# Designing a minibinder for a DUF1272 protein

The target is a bacterial DUF1272 domain-containing protein.

Target sequence: MLDLRPNCECCDKDLPNGAPDALICTYECTFCADCARTRLGGLCPNCGGDLVKRPTRPARMLEKHPASTKRVRKDHAPCRQVA

Starting binder: GSYEDARIVREDIRFMREYVREYREERPSKKEIRDLKAWAELKIKGLYEKYPLSEKNKRELEEIIREIDEMLA

This is the structural model for those sequences.
């Protein structure tokens, strides 16, 4: 199932559909570009895979497939790094 | 186990094919189709990473990408 998550796991920044700075891995764990660049080295702390720009879901498809409302924030060691 | 993995893979592929067909029905712009392709490529990469894929599964995934590419034509 495609998962559009509402926030960065590192810093809790809101990342709504279409946010230009939302990045995801192949498991769709979600991070903002600032955290990915300054803390995560471009890698997902859950799976180690590359973080890439999250594709936007068209508004018409959101009606059939709404975004997730489940906020996830995890205390990943890399997320604690001072940039 | 391996039987559950095969079932999960087939369910994901069925979902992806249905999603692409629904997307086509919404008459997407070329930008929206490129977003769909980026999504599909990411999902396919994830399937290759997580599960052993049969030759049938691989052909089905290739068909999904071809269908999206035809929408860009």
């Amino acid at each position: 199932m495609l998962d559009l998550r509402p926030n960065c796991e590192c810093c809790d920044k809101d990342l709504p559909n279409g946010a230009p700075d939302a990045l995801i891995c192949t498991y769709e764990c979600t991070f903002c570009a600032d955290c990915a660049r300054t803390r995560l080295g471009g890698l997902c702390p859950n799976c180690g895979g590359d973080l890439v720009k999250r594709p936007t879901r068209p508004a018409r498809m959101l009606e059939k497939h709404p975004a997730s409302t489940k906020r996830v924030r995890k205390d990943h060691a890399p997320c604690r790094q001072v940039a | 186990g391996s039987y559950e993995d095969a079932r999960i893979v087939r369910e994901d592929i069925r979902f992806m094919r249905e999603y692409v067909r629904e997307y086509r029905e919404e008459r997407p712009s070329k930008k929206e189709i490129r977003d769909l392709k980026a999504w599909a490529e990411l999902k396919i990469k994830g399937l290759y990473e997580k599960y052993p894929l049969s030759e049938k599964n691989k052909r089905e995934l290739e068909e999904i990408i071809r269908e999206i590419d035809e929408m860009l034509a």

All structures and binding effects here are computed by a model, and none has been measured.

## 1. Y19F/D35E

What does Y19F/D35E do to the starting binder, the first parent?

It is predicted to diminish binding. In helix 1, binder Y19 rests against target M61 and H65, whereas F19, lacking the hydroxyl, keeps only M61. In helix 2, D35 grazes target P55 and T56, and the longer E35 grazes just P55. Either loss could matter.

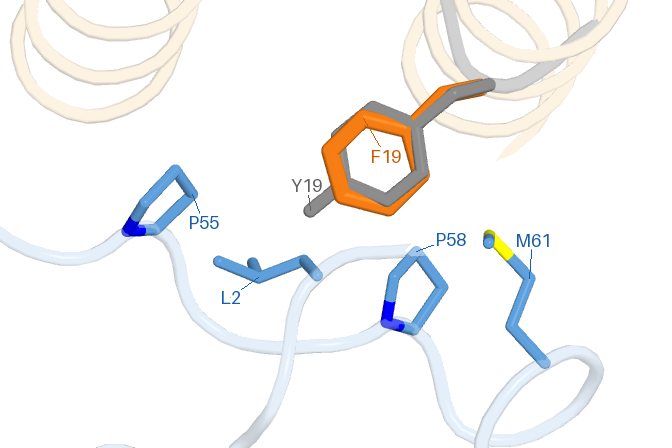
Y19F near target L2, P55, P58 and M61, with the parent overlaid on the new pose (old side chain gray, new orange, target blue). In every panel, a dashed line is a polar contact in that particular model; the text goes by what most predictions agree on, which may be fewer bonds.

## 2. F15G/K45R

How does F15G/K45R compare with the parent?

Predicted binding is about the same, so the parent stays. Glycine gives up the ring that lay against target M1 and H65, while R45 trades contact with target T26 for a salt bridge to D50. The pose shifts, and binder Y23 gains a hydrogen bond to the target's T56 backbone. Gains may offset losses.

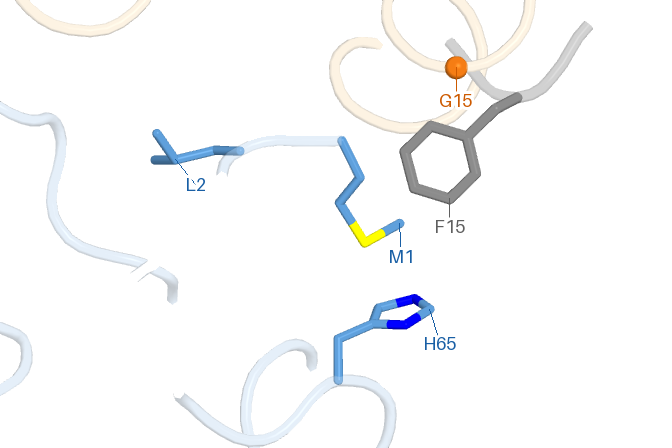
F15G beside target M1, L2 and H65.

## 3. D35N/A38L

What follows from D35N/A38L in helix 2?

This pair is expected to diminish binding. Neutral N35 settles against target P55, but L38 only brushes that proline, which A38 met closely. The larger side chain may fit this spot less well.

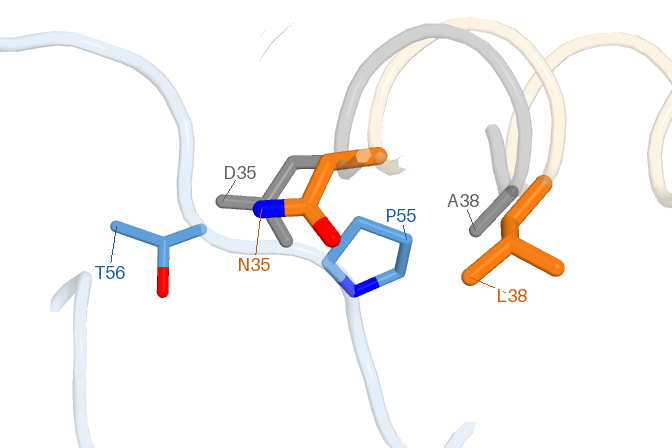
D35N/A38L beside target P55 and T56.

## 4. R27K/W39Y

How does R27K/W39Y fare?

Binding is predicted to diminish. Y39 keeps tryptophan's contacts with target L2 and P55, adding I24 and a hydrogen bond to E28. However, the binder loses its light loop contact from R27 to target R60, its E32 salt bridge to R60, and its K45 and E49 contacts with target T26. These losses may outweigh the local gain.

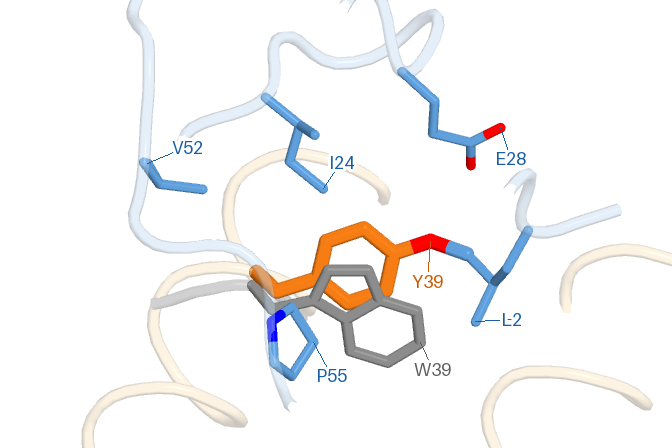
W39Y among target L2, I24, E28 and P55, with the parent overlaid on the new pose.

## 5. Y23Q/L42I

What is the effect of Y23Q/L42I?

The mutant is predicted to boost binding and becomes the parent. Q23 touches target P58 and M61, as tyrosine did. In helix 2, I42 retains target I24, T26 and V52 and also reaches L2 and P55. Isoleucine branches nearer the backbone than leucine, which may suit this largely nonpolar patch, though neither replacement is tested alone.

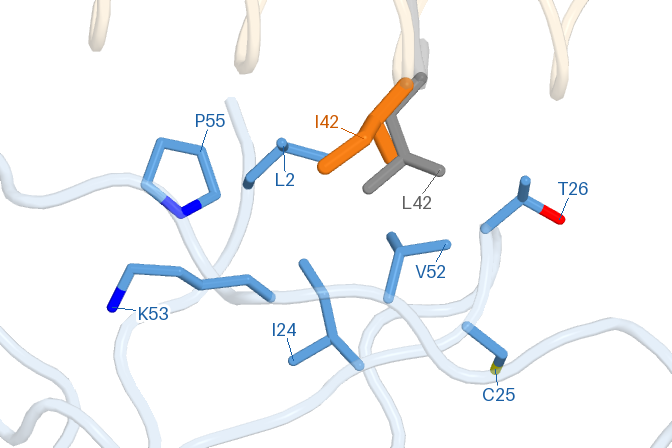
L42I among target L2, I24, T26, V52 and P55.

## 6. E49H/K50M

How does the new parent respond to E49H/K50M?

These replacements are predicted to diminish binding. Binder E49 and K50 both hydrogen-bond to target T26, the lysine to its backbone. H49 finds no lasting partner, and M50 keeps only the contact with target Y27. Methionine can mimic lysine's hydrocarbon stem but not its amino group, so lost polar bonds are a plausible cause.

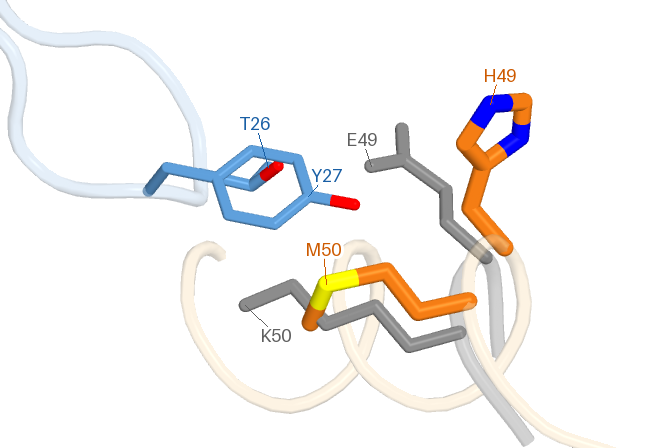
E49H/K50M beside target T26 and Y27.

## 7. Y19I/K43R

What happens with Y19I/K43R?

Predicted binding diminishes sharply, and the mutant cannot be placed reliably on the target. In the parent, Y19 spans target M1, M61 and H65, while K43 leans on target L2. Isoleucine probably cannot cover the ring's surface, but the arginine could also contribute.

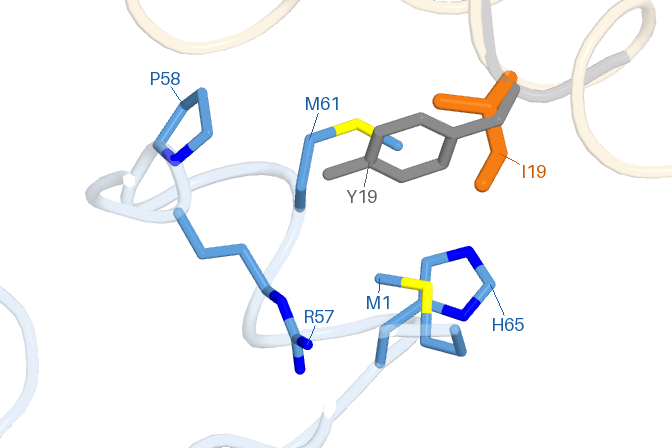
Y19I overlaid on the parent's pose, near target M1, M61 and H65.

## 8. E22N/I42V

Where does E22N/I42V lead?

It is predicted to diminish binding greatly, leaving no trustworthy pose. Both side chains become shorter. Binder E22 had reached target M61, and I42 had covered the patch around target I24 and V52, so either replacement may fall short of its partners.

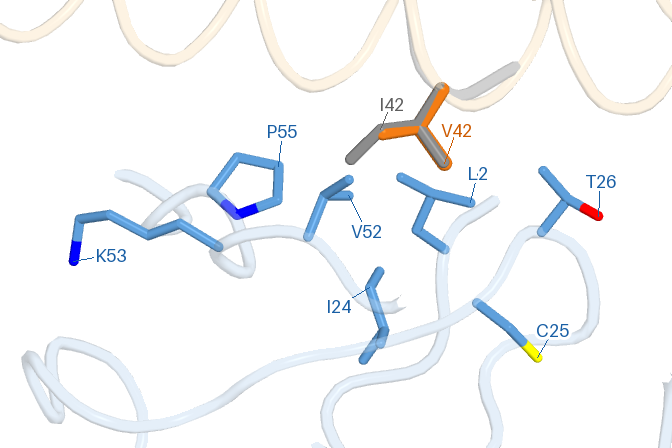
I42V overlaid on the parent's pose, near target L2, I24, T26, V52 and P55.

## 9. Q23Y/G46V

What comes of Q23Y/G46V?

Binding is expected to diminish steeply. Y23 keeps target P58 but loses M61. V46 presses against target T26 and Y27, where glycine only skimmed T26, and binder E49 loses its hydrogen bond to that threonine. The added bulk may disturb how helix 2 sits.

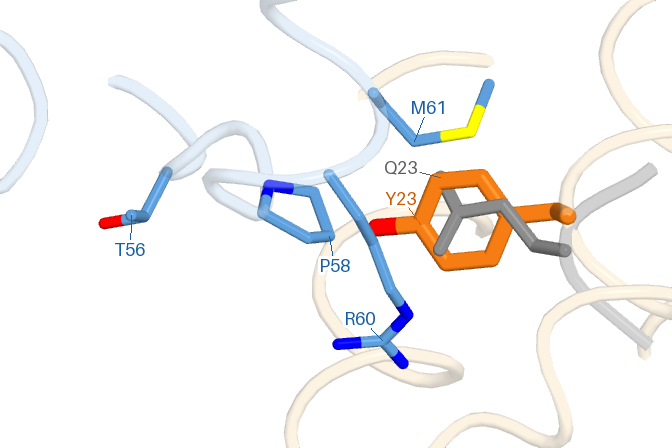
Q23Y near target T56, P58, R60 and M61.

## 10. E26Q/W39V

How does E26Q/W39V affect the parent?

The pair is predicted to diminish binding severely, and no dependable pose emerges. Glutamine removes a negative charge beside target R60, and valine removes the broad ring that lay on target L2 and P55. Either change could be costly.

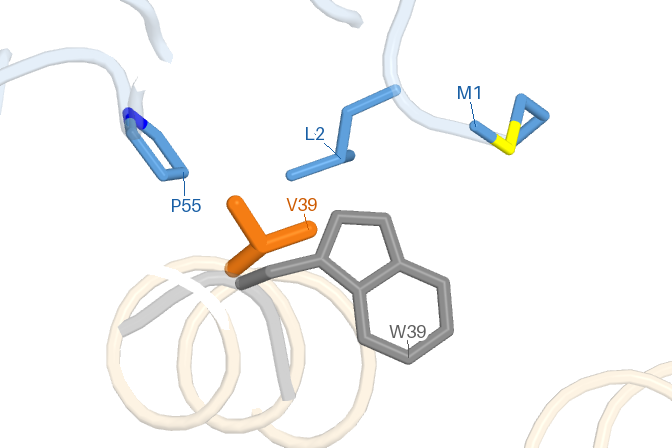
W39V overlaid on the parent's pose, near target M1, L2 and P55.

## 11. Q23Y/D35Q

What does Q23Y/D35Q do?

It leaves predicted binding essentially unchanged and is not kept. Y23 touches target P58 and M61, as Q23 does, while Q35 adds a hydrogen bond to the target's T56 backbone. Binder Y19 and I42 lose target M1 and L2, respectively, perhaps cancelling the gain.

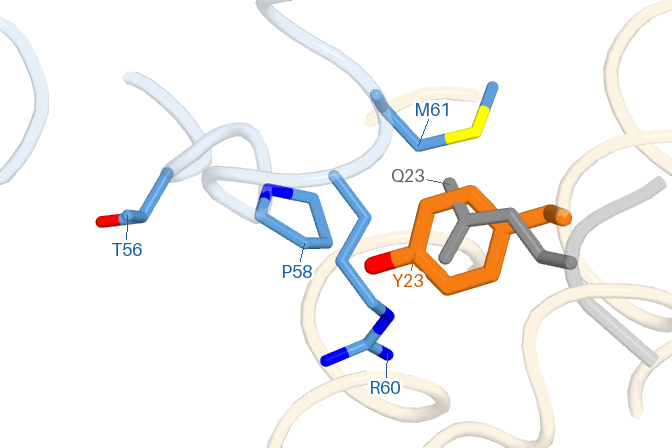
Q23Y beside target T56, P58, R60 and M61.

## 12. E22Q/W39Y

How does E22Q/W39Y turn out?

This mutant is predicted to diminish binding markedly. Q22 adds target P58 to its M61 contact, and Y39 again gains target I24 and a hydrogen bond to E28. Yet the binder shifts, its Y19 leaving target M1 and H65 for P55, T56 and P58. Both W39Y mutants fare poorly, hinting that the hydrogen bond cannot replace tryptophan's larger surface.

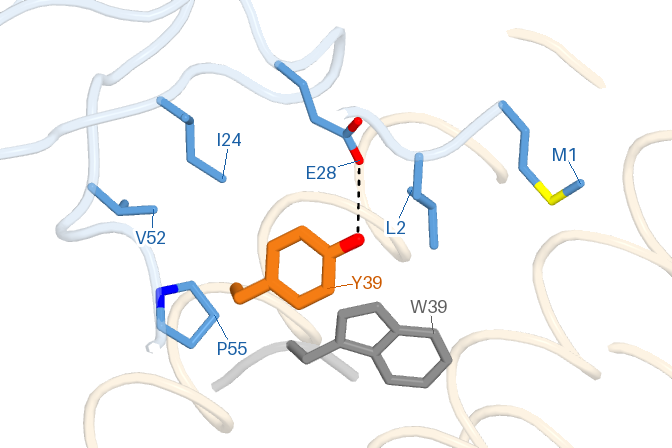
W39Y among target L2, I24, E28 and P55.

## 13. E22S/E49K

What results from E22S/E49K?

Modelled binding diminishes by a wide margin. The short S22 scarcely reaches target M61, which E22 lay against. K49 reverses a charge and exchanges the hydrogen bond to target T26 for a glancing touch on Y27. The pose moves, possibly because both helices lose a foothold.

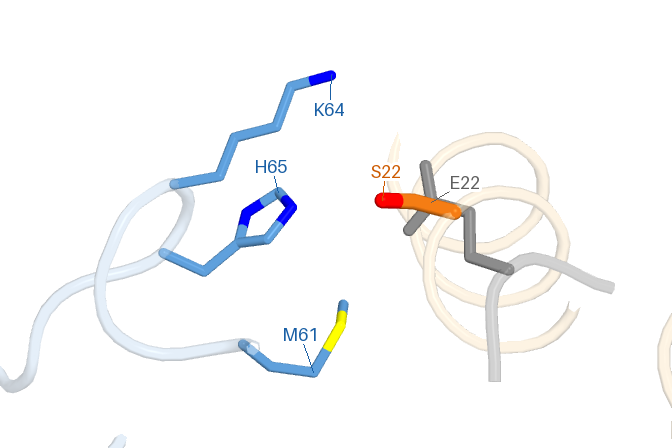
E22S near target M61, K64 and H65.

## 14. D35N/A38P

How does the parent take D35N/A38P?

The replacements are predicted to diminish binding drastically, with no credible placement on the target. Binder D35 had touched target T56, and A38 target P55. Proline lacks the backbone NH needed within a helix, so distortion of helix 2 is a likely explanation.

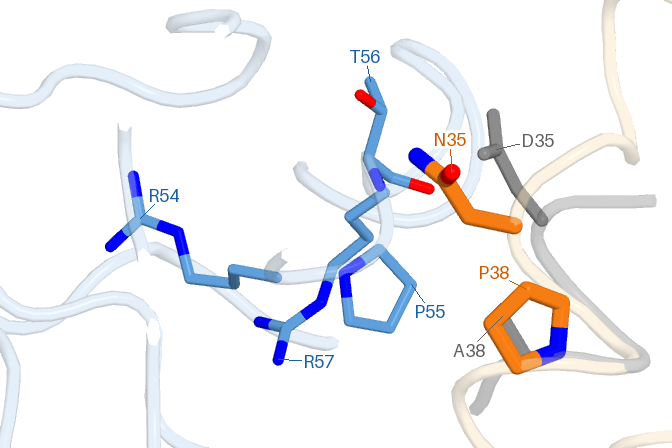
D35N/A38P overlaid on the parent's pose, near target R54, P55, T56 and R57.

## 15. Q23Y/P28K

What happens with Q23Y/P28K?

It is predicted to boost binding and becomes the parent. Y23 keeps target P58, gives up M61 and hydrogen-bonds to the T56 backbone. In the binder's loop, P28 had grazed target R60, and K28 has no stable contact. The pose shifts, bringing binder F15 onto target L2, R57 and M61.

Q23Y brought no gain in mutants 9 and 11, so removing proline may let the helices settle differently. The partner replacements differ, however, and the credit remains uncertain.

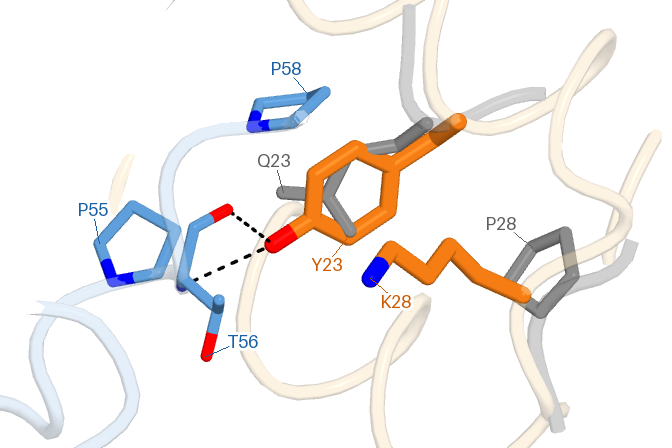
Q23Y/P28K with target P55, T56 and P58, with the previous parent overlaid on the new pose.

## 16. F15E/I42L

How does F15E/I42L compare with this parent?

Predicted binding holds roughly level, and the parent stays. E15 keeps target M1 and L2 and loses R57, M61 and H65, but a new hydrogen bond to the L2 backbone may compensate. L42 retains target C25 and V52, and rests against T26 where I42 made a backbone hydrogen bond.

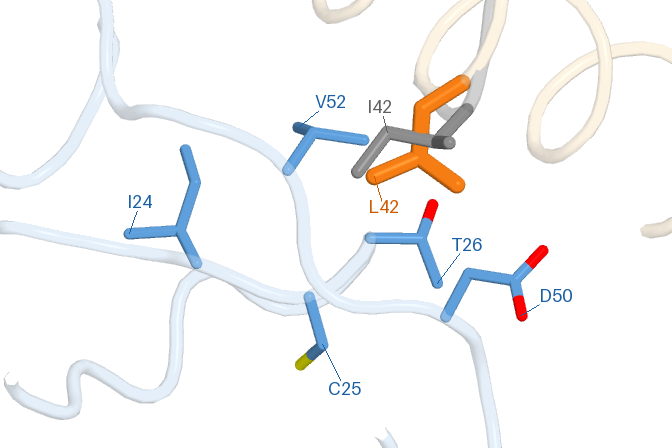
I42L near target C25, T26 and V52.

## 17. I42L/N57D

What is the effect of I42L/N57D?

Little change in binding is predicted, so the parent is retained. Like I42, L42 meets target C25 and V52 and hydrogen-bonds through its backbone to T26. Binder position 57, in helix 3, makes no persistent target contact in either form. This pose appears to accept leucine as readily as isoleucine.

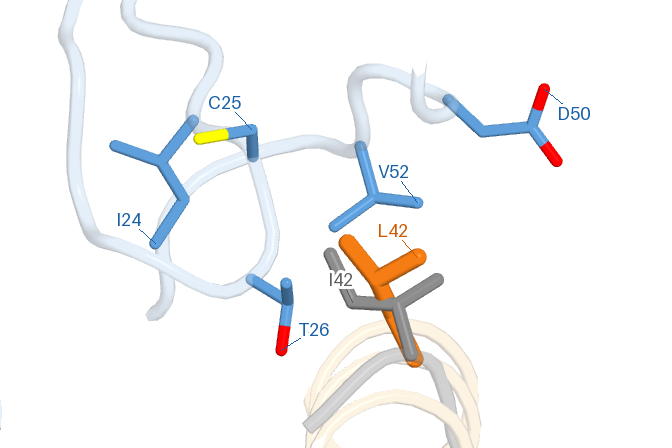
I42L among target I24, C25, T26, D50 and V52.

## What this target wants

The best design is mutant 15, predicted to bind far better than the start. Because position 23 returns to tyrosine, its net replacements are P28K/L42I.

Final binder: GSYEDARIVREDIRFMREYVREYREERKSKKEIRDLKAWAEIKIKGLYEKYPLSEKNKRELEEIIREIDEMLA

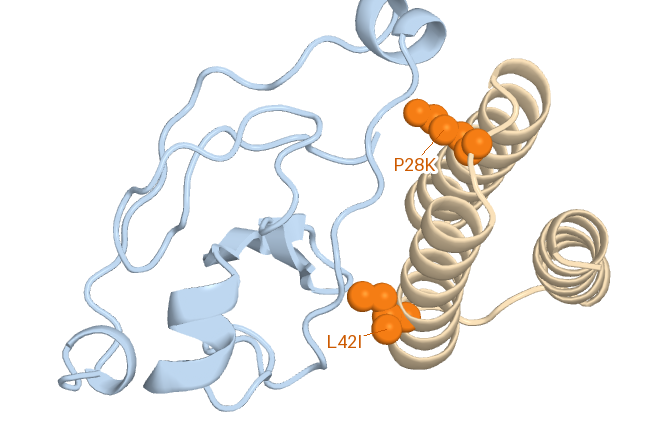
The final complex, with the target pale blue, the binder pale orange and the side chains changed by P28K/L42I as orange spheres.

Since replacements come in pairs, preferences at single positions are inferences. In binder helix 1, the predictions favor Y19 and Y23, whose rings and hydroxyls suit the target stretch from P55 to M61, and a long glutamate at 22 against target M61. Binder F15 makes broad contact but appears replaceable.

In helix 2, they favor a large tryptophan at 39 over target L2, I24 and P55, and isoleucine or leucine at 42 beside target V52. Charged residues are worth keeping nearby: binder K43 pairs with target E28, K50 lies against target Y27, and E49 bonds to target T26 in earlier parents. At loop position 28, lysine is favored over proline alongside Y23, despite making no steady contact.

The predictions disfavor mutants that shrink binder positions 19, 22 or 39, put valine at 42, add bulk at 38 or 46, or introduce proline into helix 2. They reward the fit of both helices together more than any single new hydrogen bond.